Q: A loop glutamate stands out at this site on human Toll-like receptor 5 (TLR5), with several nanobody residues gathered around it.

The target is: YKYDAYLCFSSKDFTWVQNALLKHLDTQYSDQNRFNLCFEERDFVPGENRIANIQDAIWNSRKIVCLVSRHFLRDGWCLEAFSYAQGRCLSDLNSALIMVVVGSLSQYQLMKHQSIRGFVQKQQYLRWPEDLQDVGWFLHKLSQQI

The starting nanobody is: EVQLVESGGGLVQPGGSLRLSCAASGFTFGFYLMGWFRQAPGQEREFVALIAYSSGSTLYSDSAKGRFTISRDNAKNTVYLQMNSLKPEDTGVYFCAAVEVMFDLEQEYDYWGQGTQVTVSS

The two are predicted to dock like this:
Amino acid sequence: YKYDAYLCFSSKDFTWVQNALLKHLDTQYSDQNRFNLCFEERDFVPGENRIANIQDAIWNSRKIVCLVSRHFLRDGWCLEAFSYAQGRCLSDLNSALIMVVVGSLSQYQLMKHQSIRGFVQKQQYLRWPEDLQDVGWFLHKLSQQI
Amino acid sequence: EVQLVESGGGLVQPGGSLRLSCAASGFTFGFYLMGWFRQAPGQEREFVALIAYSSGSTLYSDSAKGRFTISRDNAKNTVYLQMNSLKPEDTGVYFCAAVEVMFDLEQEYDYWGQGTQVTVSS
Repeated sequence: YKYDAYLCFSSKDFTWVQNALLKHLDTQYSDQNRFNLCFEERDFVPGENRIANIQDAIWNSRKIVCLVSRHFLRDGWCLEAFSYAQGRCLSDLNSALIMVVVGSLSQYQLMKHQSIRGFVQKQQYLRWPEDLQDVGWFLHKLSQQI
Repeated sequence: EVQLVESGGGLVQPGGSLRLSCAASGFTFGFYLMGWFRQAPGQEREFVALIAYSSGSTLYSDSAKGRFTISRDNAKNTVYLQMNSLKPEDTGVYFCAAVEVMFDLEQEYDYWGQGTQVTVSS
């Protein structure tokens, strides 16, 4: 695989993703970080079809991390990417899709969205912590799953 | 339009108490972590207290710990700061702030109030 993980998120979440995840996980942000990550704002090919870029990112990455916020759930491209990544997971021996819930989203609110319902019913997701004290532990746990 | 409106500030003697309120409107209150910051004249704005939206978890600055209590009432869209054993060093403008996702106390917050003045003086 070209990448350890593709991070799929709404562009409205970019500032949070950059400061909370990329700076701590991505090797291009620091040589002390562990993972070669892919995300749209840096790694997509300009001028290519956005669907083609999403598909390439999914197939060239060992893991797919979907950062499910309110913005993600209102973004048709993000939901389509989630559905496409699930199709790849059905063809693999191990699940490549990691779902992370971000912000104040209840299981009831998440269950309203058919694209993610299977993951939500099985409680197959991580949740970004409300407590700053738990952020270090979360980053460790996410790193173990990548 | 989003509004955060602080109230409850004033003049108090050392050792006294004040209760600050911040009324929120224009956004879904339960989706946000709420915090209090303060700024004395000629000083940088500093963190005072933070309260989470679903866990009830709180975080305090060293200067606030044991003297101040942050709380929230989601039915009233209001966050409170109970300040006890006030000192002259607590003098400043107190600001309410809101953010959806917390990763660093010094991050940019989504919304800020106009502030309320607290003066602790003999």

How do they meet?

A: Every structure and outcome here is a computed prediction, not a measurement. Numbering is sequential along each chain, without an antibody scheme. The binder's CDR2 surrounds that glutamate, target E130, while CDR1 meets target R70 and S104. CDR3 covers a largely hydrophobic patch that includes target W16, W128 and L132.

Q: Were the binder to carry V101Y, how would it fare against the start?

A: Likely better, so this mutant becomes the reference, the best design so far and the base for further mutations. In CDR3, valine rests against target W16, V102 and W128. Tyrosine keeps the first two, reaches target G103 and hydrogen-bonds to target D13. That reach may outweigh the loss of some CDR2 bonds to target E130.

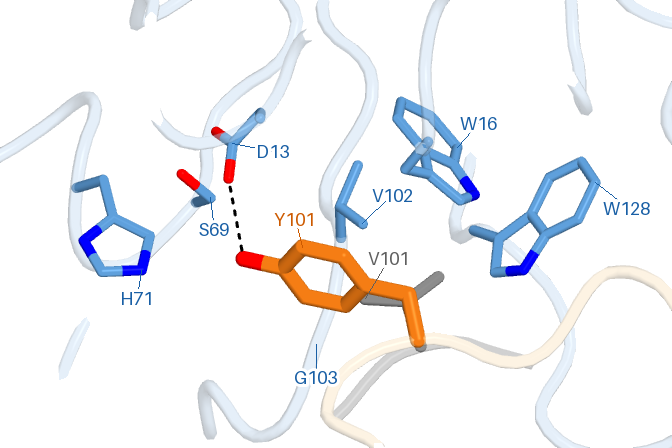
V101Y is shown with the old side chain gray, the new one orange and target residues blue, including D13, W16, V102 and G103. In every panel, a dashed line is a polar contact in that particular model; the text counts only contacts that most of the models share.

Q: If we introduce M102V, should we expect improvement?

A: No, expect no meaningful change, and methionine stays. Both CDR3 residues lie against target L132 and bond to target W128 through their backbone, which may explain why a smaller hydrophobic side chain suffices.

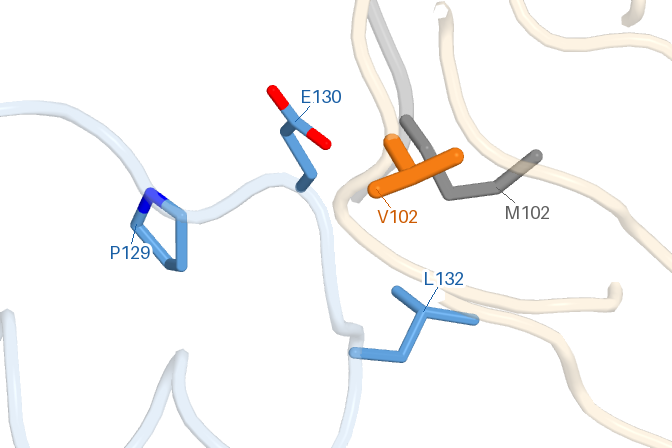
M102V is shown beside target P129, E130 and L132.

Q: I'm curious whether L59H leaves the target bound more firmly.

A: No, far less firmly, by prediction, so leucine stays. This CDR2 leucine has no steady contact with the target, yet the mutant cannot be placed on TLR5 with any confidence. The contacts don't explain why.

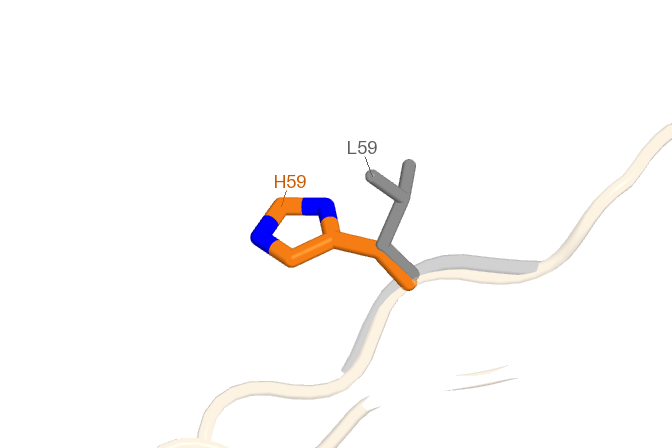
L59H is shown with the old binder laid onto the new pose and no target residue near enough to draw.

Q: How would A52N fare against the reference?

A: Likely worse, so it is dropped. Alanine in CDR2 sits against target E130, and asparagine adds a hydrogen bond to that residue's backbone. However, binder Y53 loses its packing against target E130, as does binder F103 against target W16. The extra bulk may disturb the fit.

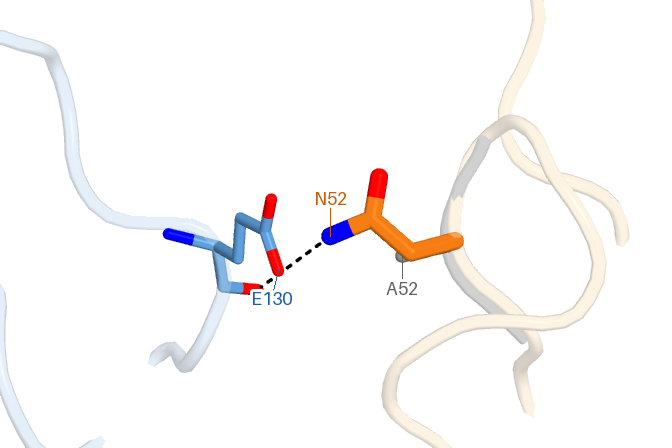
A52N is shown beside target E130.

Q: Should we expect A52G to improve the binder?

A: Yes, improvement is expected, and this becomes the reference. Glycine only grazes target E130, where alanine presses against it. Removing the side chain may give the glutamate room or let the loop settle more comfortably.

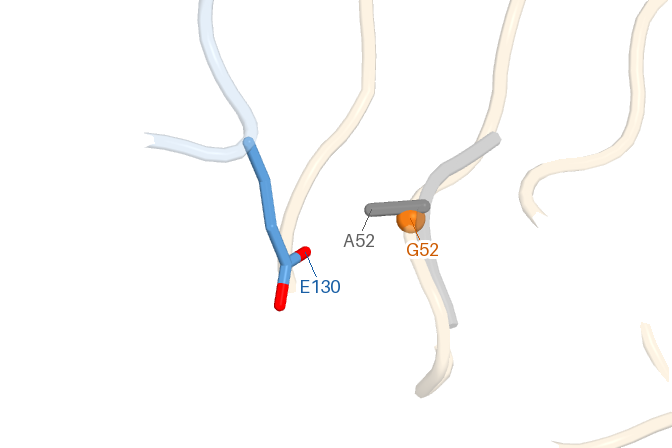
A52G is shown beside target E130.

Q: Does F31Y+E100Y hold the target more firmly?

A: No, the predicted hold is far weaker, and neither mutation is kept. In CDR1, Y31 retains phenylalanine's contact with target R70 and adds a hydrogen bond. In CDR3, E100 has a salt bridge to target R70 and a hydrogen bond to target H71 in the reference, whereas Y100 merely leans on that histidine. Losing the charge pair is a plausible cause, though neither mutation is tested alone.

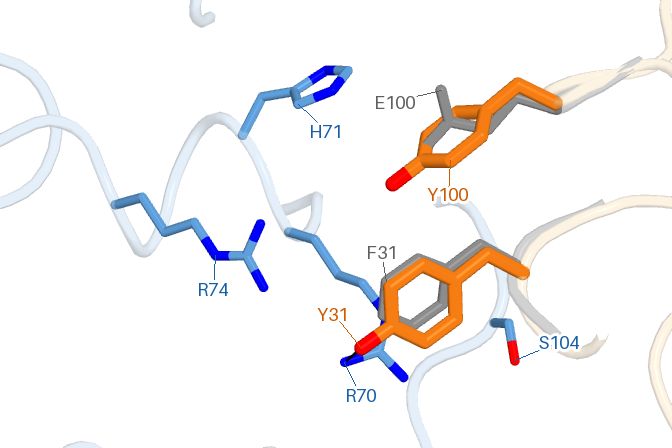
F31Y+E100Y is shown with target R70, H71, R74 and S104.

Q: Were the binder to carry G30S+L33Y+F103Y, how would it compare?

A: Likely slightly better, and all three enter the reference. In CDR1, S30 loses glycine's backbone bond to target S104, while Y33 packs against target E130 and bonds to its backbone, where leucine hardly reaches. In CDR3, Y103 covers target W16, N19 and A20 as phenylalanine does. Elsewhere, binder Y53 and S54 gain hydrogen bonds while binder E100 and Y101 lose them. No single mutation can take the credit.

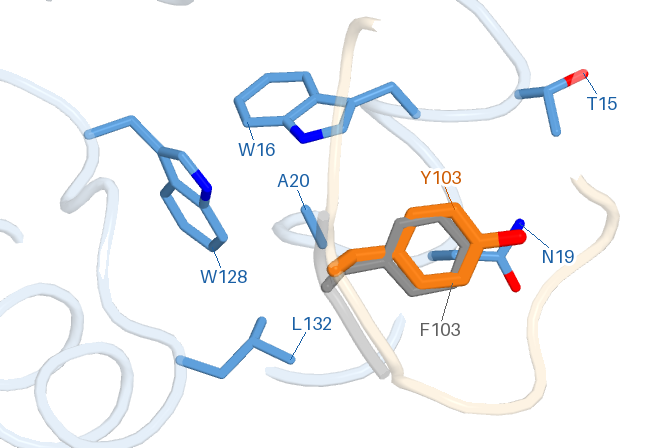
F103Y is shown among target residues including W16, N19 and A20.

Q: If we introduce L105I, should the binder improve?

A: No, expect much the same, so leucine stays. Either isomer at this CDR3 position rests on target L132, suggesting that the exact branching matters little.

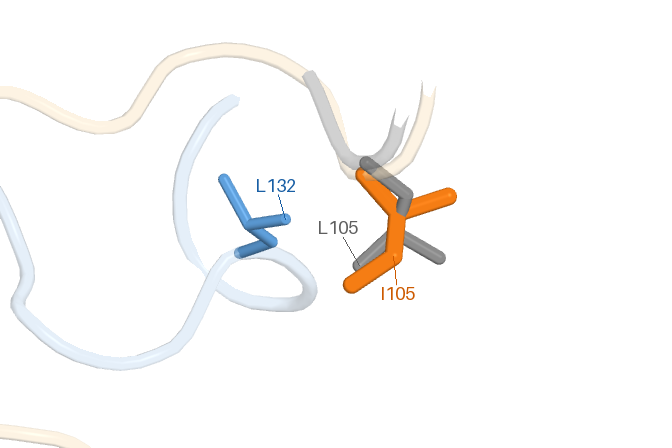
L105I is shown beside target L132.

Q: Does S55N leave the target more firmly bound?

A: No, just as firmly in the prediction, and the reference stands. Neither serine nor asparagine at this CDR2 position keeps a steady hold on the target, and the contacts gained and lost elsewhere may cancel out.

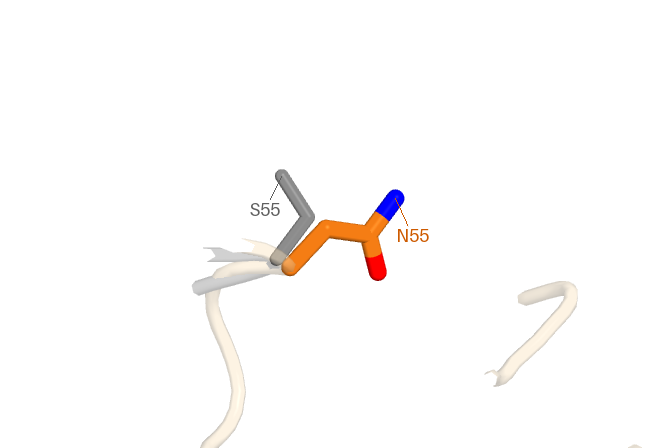
S55N is shown with no target residue close enough to draw.

Q: How would a mutant carrying Y33K fare?

A: Likely worse than the reference, so tyrosine stays. Lysine preserves both the packing against target E130 and the bond to its backbone. However, binder S54 loses its bonds to that glutamate, and binder Y53 its bond to target G103. The ring may support neighbouring CDR2 better than a flexible chain does, even one of complementary charge.

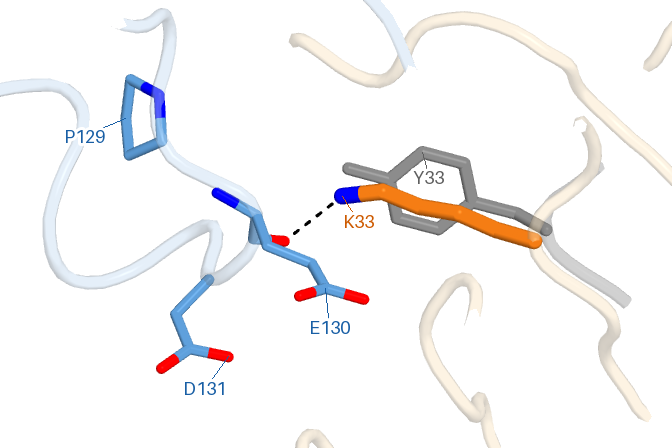
Y33K is shown with target P129, E130 and D131.

Q: Should we expect a gain from S55G?

A: Yes, a slight one is expected, making this the reference. Serine has no steady contact and glycine only brushes target E130, so contacts explain little. Glycine may ease the turn in CDR2.

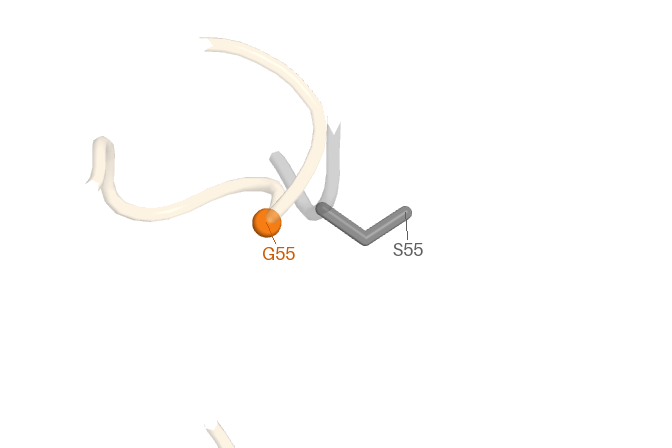
S55G is shown with no target residue within drawing range.

Q: I wonder whether L50V tightens the hold.

A: No, the modelled hold is about as firm, and leucine stays. At the start of CDR2, valine gives up a faint contact with target L132. Binder S54 loses hydrogen bonds while binder S30, E100 and Y101 gain them, perhaps an even trade.

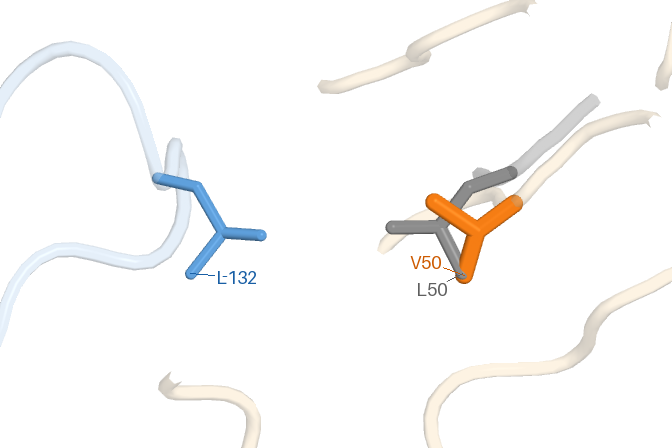
L50V is shown near target L132.

Q: Were the binder to carry D104M, where would it rank?

A: Likely on par with the reference, which is unchanged. Aspartate and methionine both just skim target L132, so this CDR3 side chain seems to contribute little directly.

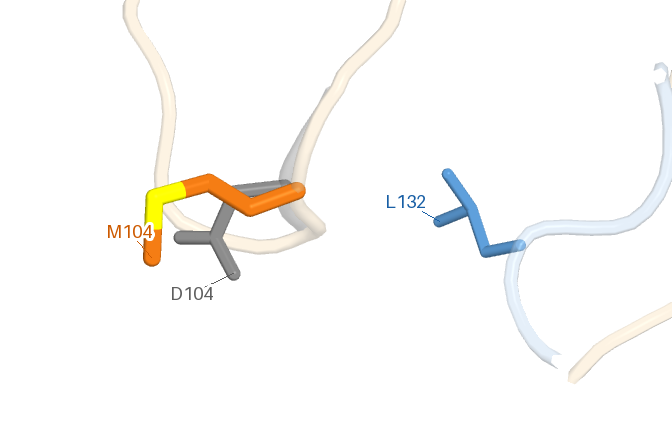
D104M is shown near target L132.

Q: If we introduce M102E, should we expect improvement?

A: No, expect a large decline, so methionine stays. Glutamate still touches target L132, but the backbone bonds that methionine makes to target W16 and W128 in the reference disappear. Since valine is tolerated in an earlier mutant, the likely trouble is a charge in a hydrophobic patch, where it is costly to shed water.

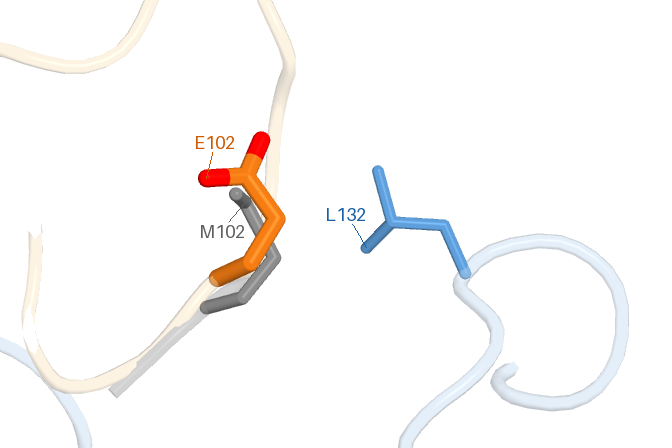
M102E is shown beside target L132.

Q: Which design ranks highest overall?

A: The one carrying G30S+L33Y+A52G+S55G+V101Y+F103Y. It is predicted to be far better than the start, and its interface is modelled with confidence.

Its sequence is: EVQLVESGGGLVQPGGSLRLSCAASGFTFSFYYMGWFRQAPGQEREFVALIGYSGGSTLYSDSAKGRFTISRDNAKNTVYLQMNSLKPEDTGVYFCAAVEYMYDLEQEYDYWGQGTQVTVSS

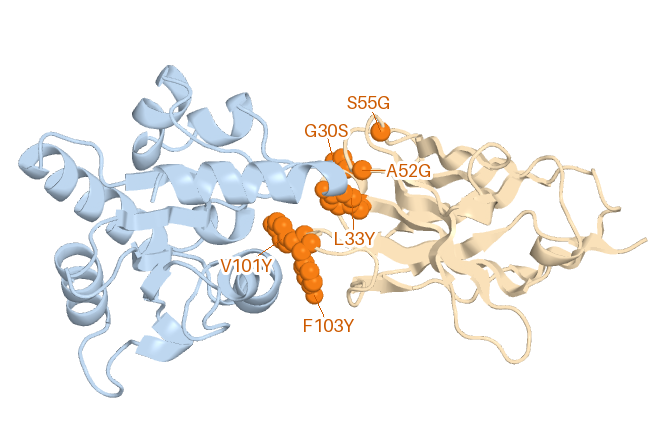
The whole final complex is shown with the target pale blue, the binder pale orange and side chains that differ from the start as orange spheres.

Q: What does this target want from a binder?

A: The predictions favor aromatic and hydrophobic CDR3 side chains over the patch around target W16 and L132. That means tyrosine at binder 101, an aromatic ring at 103, leucine or isoleucine at 105, and methionine or valine at 102, with its backbone bonded to target W128. Beside them, binder E100 pairs with target R70, against which binder F31 rests.

Around target E130, they favor binder tyrosines at 33 and 53, hydrogen bonds from binder S54, and glycines at 52 and 55. Binder positions 50 and 104 tolerate the alternatives tried. The predictions argue against glutamate at 102, histidine at 59, asparagine at 52, lysine at 33 and the pair F31Y+E100Y.